Mutating a nanobody against a MarR-type helix-turn-helix protein

The site on this HTH MarR-type domain-containing protein posed a mixed chemical problem. Its helices, loops and short strand set methionine, proline and tyrosine beside arginine, glutamines and exposed backbone. A binder had to cover the greasy patches while giving the polar groups partners in place of water.

Target sequence: MTTQDSTPPAVNENPRRTPPQDDPTPALERFLTYRLHVLNKITDRETNRAYLSDCGIPLGEARCLAAIGRYAPLSVNDLARAANLNKGQASRSAQALVDRGLVEKALSASDGRGVVLTPTQAGMAHYQRIIALIARRNEEIFGCLDAAEQTALGGMLDRLIEHLQDREDRAGDDDS

Starting nanobody (VHH): EVQLVESGGGLVQAGGSLRLSCVASGIISSDAVLAWYRQPPGNERDWVATIKKGFTWYADSVKGRFTVSRDNAKNTLYLQMNSLEPEDTATYYCWDYDRAIWGQGTLVTVSS

A model of the two together, with the target as the first chain:
Amino acid sequence: MTTQDSTPPAVNENPRRTPPQDDPTPALERFLTYRLHVLNKITDRETNRAYLSDCGIPLGEARCLAAIGRYAPLSVNDLARAANLNKGQASRSAQALVDRGLVEKALSASDGRGVVLTPTQAGMAHYQRIIALIARRNEEIFGCLDAAEQTALGGMLDRLIEHLQDREDRAGDDDS
Amino acid sequence: EVQLVESGGGLVQAGGSLRLSCVASGIISSDAVLAWYRQPPGNERDWVATIKKGFTWYADSVKGRFTVSRDNAKNTLYLQMNSLEPEDTATYYCWDYDRAIWGQGTLVTVSS
Repeated sequence: MTTQDSTPPAVNENPRRTPPQDDPTPALERFLTYRLHVLNKITDRETNRAYLSDCGIPLGEARCLAAIGRYAPLSVNDLARAANLNKGQASRSAQALVDRGLVEKALSASDGRGVVLTPTQAGMAHYQRIIALIARRNEEIFGCLDAAEQTALGGMLDRLIEHLQDREDRAGDDDS
Repeated sequence: EVQLVESGGGLVQAGGSLRLSCVASGIISSDAVLAWYRQPPGNERDWVATIKKGFTWYADSVKGRFTVSRDNAKNTLYLQMNSLEPEDTATYYCWDYDRAIWGQGTLVTVSS
């Protein structure tokens, strides 16, 4: 059902008014990339503090345990992809989690070199606390937005991620 | 939209057993991470058990007494609860991580 009479259809059917073409270059802080950087920086700092205080592990390890709890069994390469880390970082974080008794490692018989990661019983219990913390953090960060705004934001983020992953795949294939 | 419906709750004497079922209205991937949670009266929702691809994990408070399982053909998650204690009294919920949905809950009351 359209709600648009003197309103959004006429206004919405008109393209958004473009800025004047001679507008100065936007200030640095108005670029979306800059704003994403600021948001990430704030959220990572506060989230790392929360993980250390509430879960007893640093953010990087917590992200790895979250991925392992969600996607186990998985290789270190799969962990690196899921946690957005290089293989060395993922391997070190997995080993740290093993040392804490939260993750088990085993060699994959089919791979011969791969490591298969699964959470231990204590690791899965820790995962539950991490998910609860993530849920609380999500409300703290995005709770200023209503449900429709959060849905729209999620959709825009998904489209951006898909677009960038498609470019990355093509760049990797176009190696000569 | 997939819905989850728990059943099998009721009143049981301490030391008794119950089997809870959680039936999904649609197909759940064999790779899905499914879980049971419980909420004791006046308390927060607590994790009970998780299952994925035959791997199972249990909270310390239920380990050895409860068994989680699933039947993919029936889209059903089970929780076999043995050696029940009054502290197991709670509303039990199933959870599908992939869809981020809860069931309605089924009440288990364990009398001393």

All structures and binding effects here are computed estimates that would need experimental confirmation. Numbering runs sequentially along each chain, not by an antibody scheme. Each step mutated the reference, the best design so far, beginning with the starting nanobody.

Step 1. Tyr97Trp changed a binder CDR3 residue that packed against target Tyr127 and hydrogen-bonded to Gln128. Predicted binding with Tyr97Trp worsened sharply, and the mutation was dropped. No reliable bound arrangement emerged. Tryptophan is bulkier and lacks tyrosine's hydroxyl, so either fit or hydrogen bonding may have suffered.

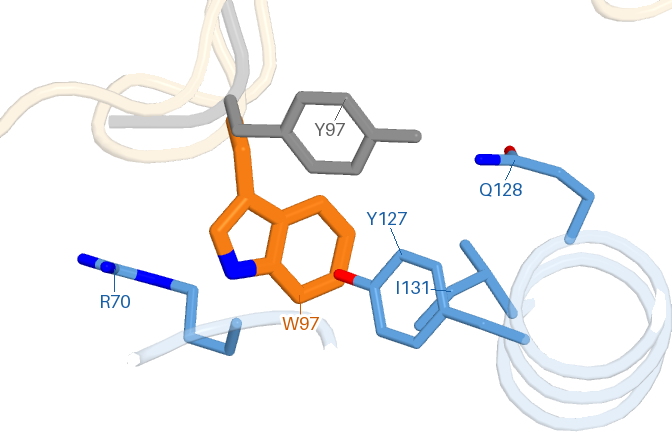
Tyr97Trp near target Arg70, Tyr127, Gln128 and Ile131, with the old side chain gray, the new one orange and target residues blue. Here and below, any dashes link polar atoms that lie close in one sampled model; the text goes by what most predictions agree on, which may be fewer bonds.

Step 2. Phe55Tyr altered a CDR2 ring lying against target Pro73 and Thr118. The mutation was worth a look because it improved predicted binding, and it entered the reference. Tyrosine kept the same partners. Its hydroxyl may have suited a partly exposed position, but no new contact explained the gain.

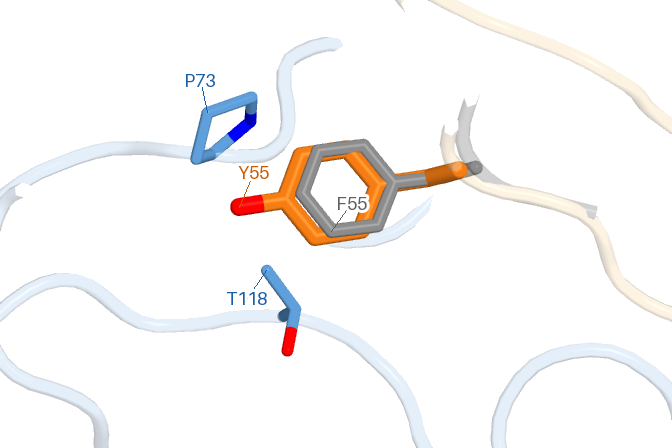
Phe55Tyr beside target Pro73 and Thr118.

Step 3. Tyr58Trp replaced a CDR2 residue whose backbone hydrogen-bonded to target Gln121. With it in place, the binder was predicted to outbind the reference, so it was kept. Trp58 retained that bond and also packed against Gln121, while binder Lys63 lost its packing there. The broader ring probably covered the glutamine more effectively.

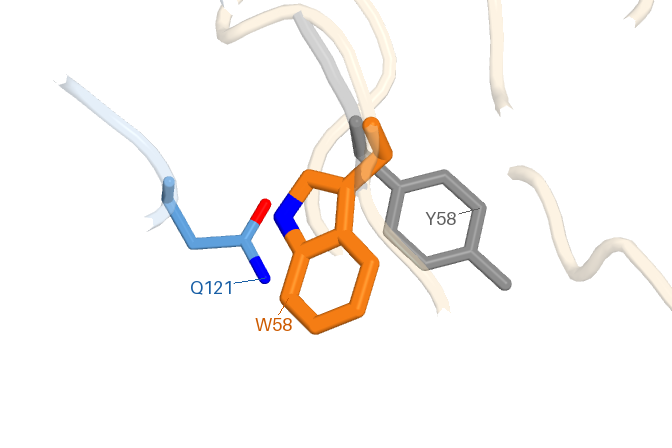
Tyr58Trp beside target Gln121.

Step 4. Thr56Leu changed another CDR2 residue bonded through its backbone to target Gln121. It likely left predicted complex formation unaffected and was not retained. The hydrogen bond survived and leucine added no contact, as one might expect where the main chain does the work.

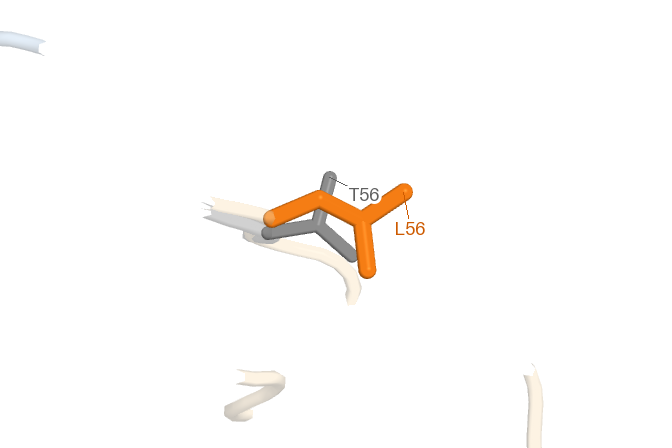
Thr56Leu, with no target residue close enough to draw.

Step 5. Tyr55Asn removed the CDR2 ring resting on target Pro73 and Thr118. Modelled binding worsened, so Tyr55 stayed. Asparagine made no lasting contact with the target. Proline packs well against aromatic faces, which phenylalanine and tyrosine both offered and a small polar amide probably could not replace.

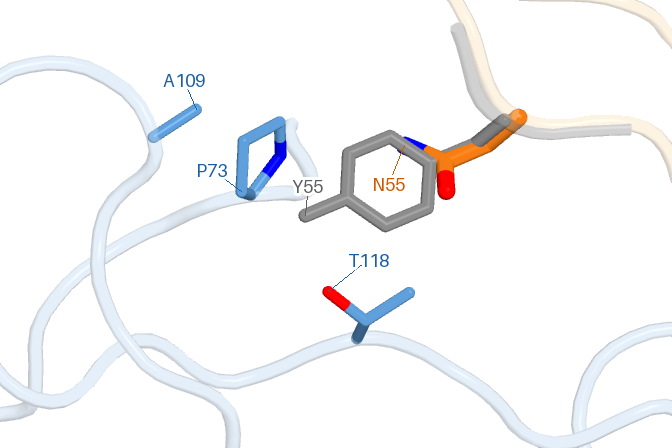
Tyr55Asn near target Pro73, Ala109 and Thr118.

Step 6. Val33Leu+Asp98Tyr changed a CDR1 valine that grazed target Arg70 and a CDR3 aspartate that formed a salt bridge with it. The pair did not appreciably move predicted binding and was set aside. Leu33 packed against Arg70 and Tyr127, whereas Tyr98 only brushed Arg70. Binder Thr50 gained packing on target Met124, and binder Lys52 hydrogen-bonded to the Arg70 backbone, bringing their positive charges close. New packing may have offset the lost salt bridge, but the effects were not separated.

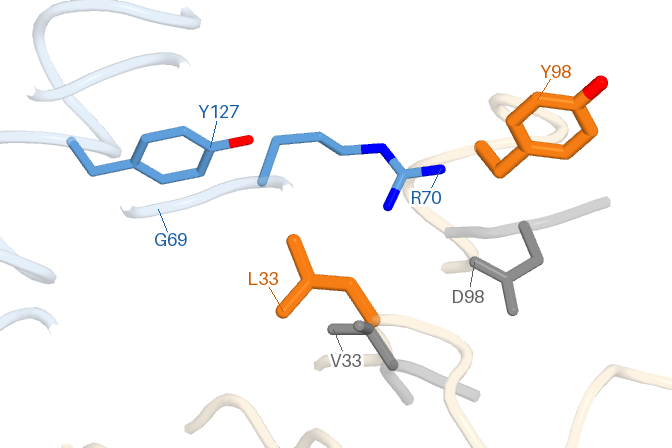
Val33Leu+Asp98Tyr near target Gly69, Arg70 and Tyr127.

Step 7. Trp57Leu replaced a CDR2 residue that hydrogen-bonded to the backbone of target Pro119 and packed against Pro119, Gln121 and Met124. With leucine in place, the binder appeared in the model to fall far below the reference, which stood. The complex could not be modelled with confidence. Leucine is hydrophobic, but it lacks tryptophan's broad face and ring NH, and either may have been needed.

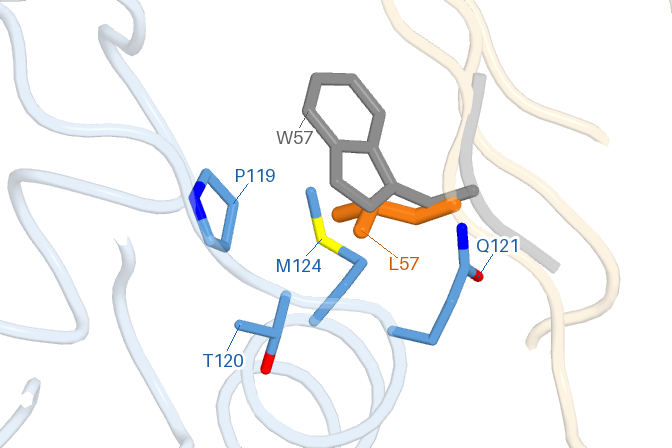
Trp57Leu laid onto the earlier design's pose, near target Pro119, Thr120, Gln121 and Met124.

Step 8. Asp98Ser removed the CDR3 carboxylate paired with target Arg70. It was predicted to disfavor complex formation, and Asp98 remained. Serine scarcely reached the arginine. As the only mutation, it suggested that the charge pairing mattered and that a short, neutral hydroxyl was a poor substitute.

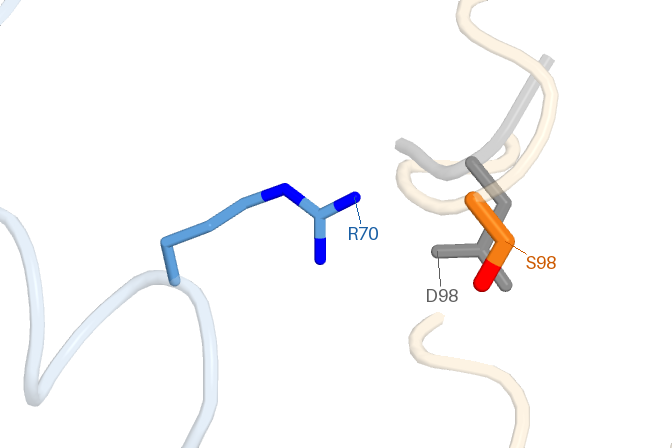
Asp98Ser beside target Arg70.

Step 9. Thr56Glu+Trp57His changed adjacent CDR2 residues, the first backbone-bonded to target Gln121 and the second spanning Pro119, Gln121 and Met124. Computed binding worsened greatly, and neither mutation was kept. No trustworthy pose was found. Histidine has a ring NH but much less surface than tryptophan, a plausible cause, although the glutamate could also have contributed.

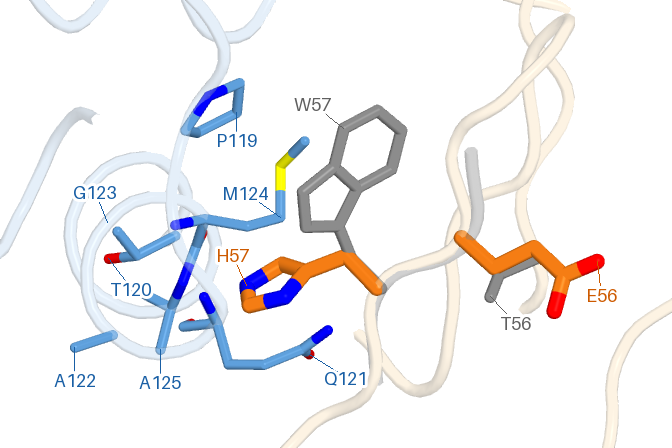
Thr56Glu+Trp57His laid onto the earlier design's pose, near target Pro119, Thr120, Gln121, Ala122, Gly123, Met124 and Ala125.

Step 10. Trp57Tyr put a different aromatic in place of the ring contacting target Pro119, Gln121 and Met124. It severely impaired predicted binding and was discarded. The binder's placement was again uncertain. Aromatic character alone seemed insufficient, perhaps because tyrosine has a different outline and holds its hydrogen-bond donor elsewhere.

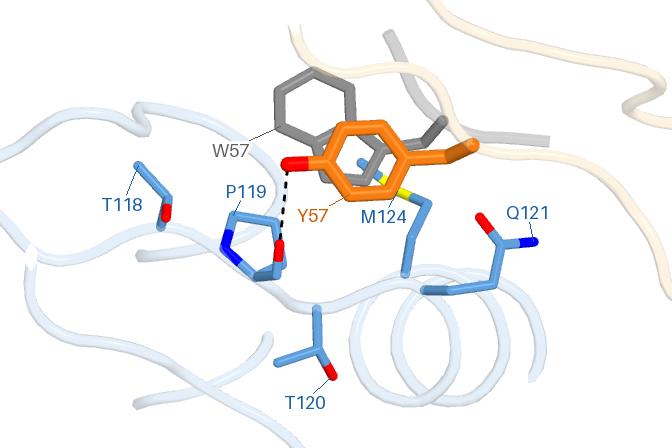
Trp57Tyr near target Thr118, Pro119, Thr120, Gln121 and Met124.

Step 11. Trp58Ser shrank the CDR2 residue that packed against target Gln121 and bonded to it through the backbone. This binder was predicted to underperform the reference by a wide margin, so Trp58 stayed. No convincing complex formed in the model. Serine has the same backbone groups, so the large ring, tyrosine or better tryptophan, probably supplied packing or held this segment in shape.

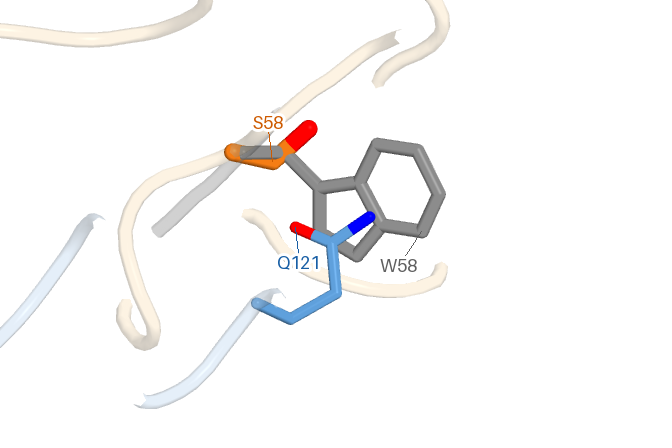
Trp58Ser beside target Gln121.

Step 12. Val33Met+Ala100Val changed the CDR1 valine at the edge of target Arg70 and a CDR3 alanine with no stable target contact. Together they likely favored complex formation, according to the prediction, and both joined the reference. Met33 packed against Arg70, Met124 and Tyr127, while Val100 stayed clear of the target. Binder Lys53 gained packing on Pro73, and binder Lys52 bonded to the Arg70 backbone, again bringing like charges close. Methionine's flexible reach offered a plausible explanation, but neither mutation was tested alone.

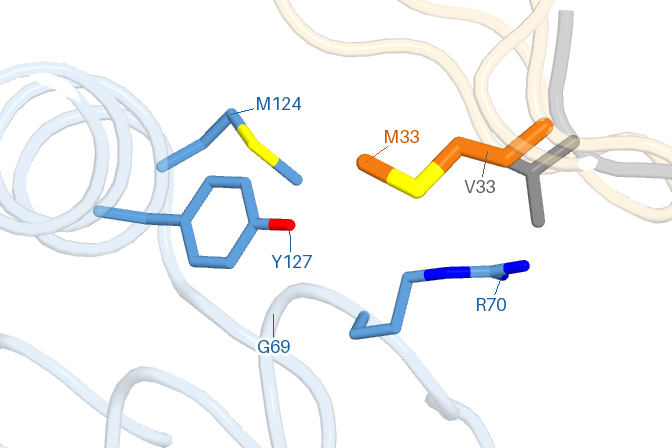
Val33Met near target Gly69, Arg70, Met124 and Tyr127.

Step 13. Trp57Ser stripped away the CDR2 ring lying across target Pro119, Gln121 and Met124. Predicted binding fell steeply, leaving the reference unchanged. No dependable pose remained. Like the other replacements here, serine presumably could not combine wide packing with a hydrogen bond to the Pro119 backbone.

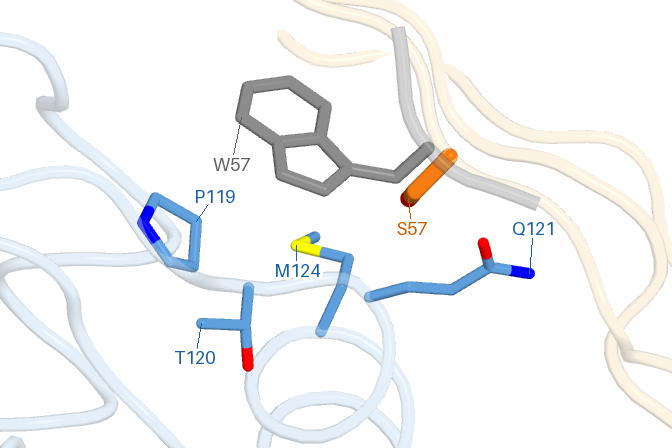
Trp57Ser near target Pro119, Thr120, Gln121 and Met124.

Step 14. Thr56Glu+Asp98Tyr changed the threonine backbone-bonded to target Gln121 and the aspartate paired with Arg70. The combination impaired modelled binding and was not carried forward. Glu56 kept its backbone bond, but Tyr98 made only glancing contact with Arg70. Binder Lys52 lost its bond to the Arg70 backbone, and binder Lys53 left Pro73. Losing the salt bridge was a likely cause, consistent with step 8, though a cost from glutamate could not be excluded.

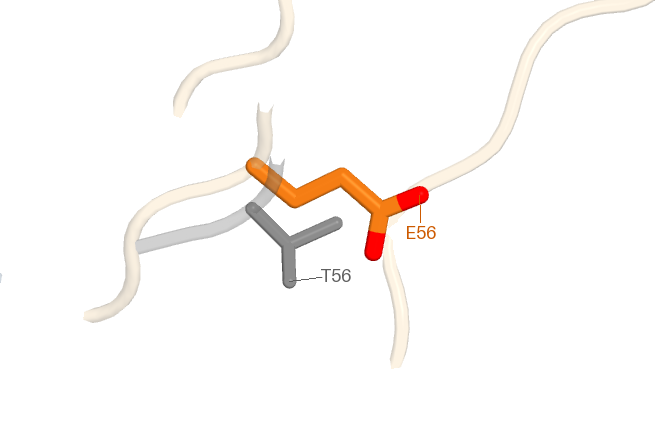
Thr56Glu, with no target residue near enough to show.

Step 15. Ala32Ser added a hydroxyl to a CDR1 residue with no persistent target contact. With it in place, the binder appeared to match the reference in predicted binding, and Ala32 stayed. Serine found no partner on the target either, which probably explained the indifference.

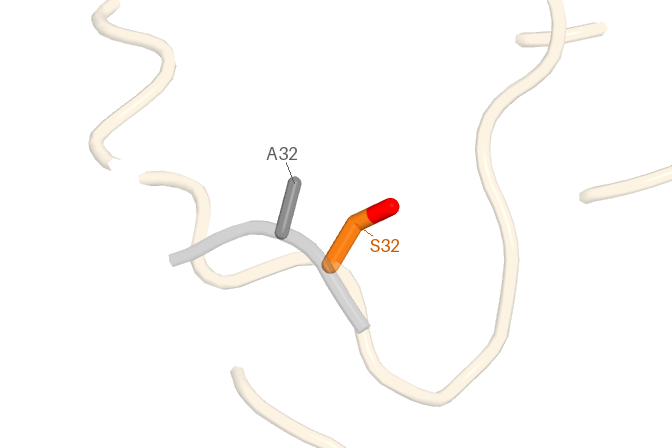
Ala32Ser, with no target residue within drawing range.

Step 16. Lys53Tyr replaced a CDR2 lysine packed against target Pro73. It was expected from the model to leave complex formation about unchanged, so it was not adopted. Tyrosine also packed against Pro73, suggesting that a ring and lysine's hydrocarbon stem served similarly.

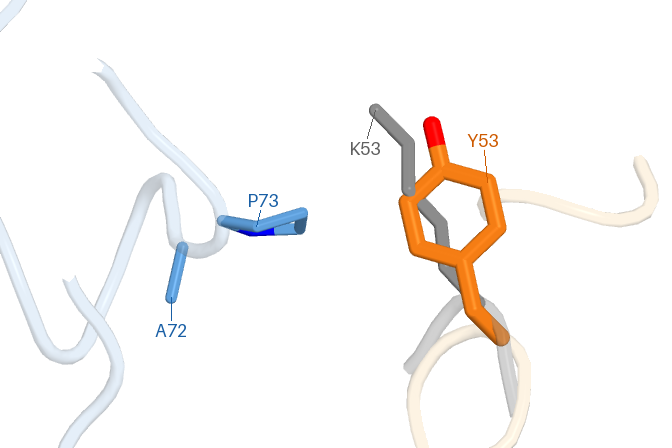
Lys53Tyr beside target Ala72 and Pro73.

The best design was the reference from step 12, carrying Val33Met+Phe55Tyr+Tyr58Trp+Ala100Val. It was predicted to bind far better than the starting nanobody, although confidence in its modelled interface was only moderate.

Final sequence: EVQLVESGGGLVQAGGSLRLSCVASGIISSDAMLAWYRQPPGNERDWVATIKKGYTWWADSVKGRFTVSRDNAKNTLYLQMNSLEPEDTATYYCWDYDRVIWGQGTLVTVSS

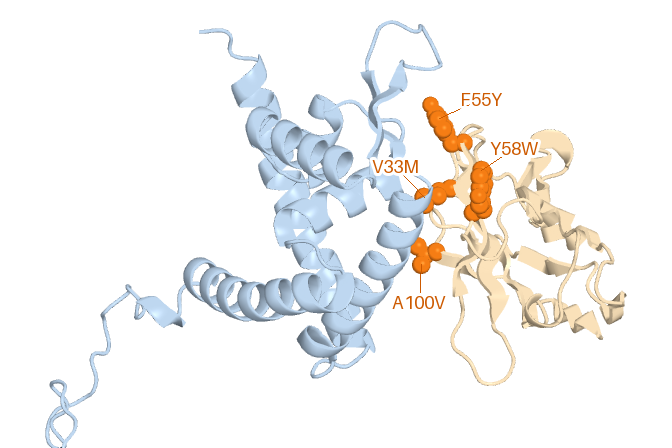
The whole final complex, with the target pale blue, the binder pale orange and side chains differing from the start as orange spheres.

For this target, the predictions favored an aromatic CDR2: tryptophan at binder position 57 against target Pro119, Gln121 and Met124, tryptophan at 58 against Gln121, and tyrosine at 55 against Pro73 and Thr118. They also favored Asp98 opposite target Arg70 and, more tentatively, a long hydrophobic residue such as methionine at 33. Binder Tyr37 and Trp47 met the helix bearing Gln128, and Lys52 bonded to the target backbone, but none was varied. Binder positions 32, 53 and 56 tolerated the single mutations tried without gain.

The predictions argued against replacing Trp57, putting small polar residues at 55 or 58, or giving up the charge at 98. They also favored tyrosine over tryptophan at 97, even though Tyr97 was no longer among the final design's main contacts.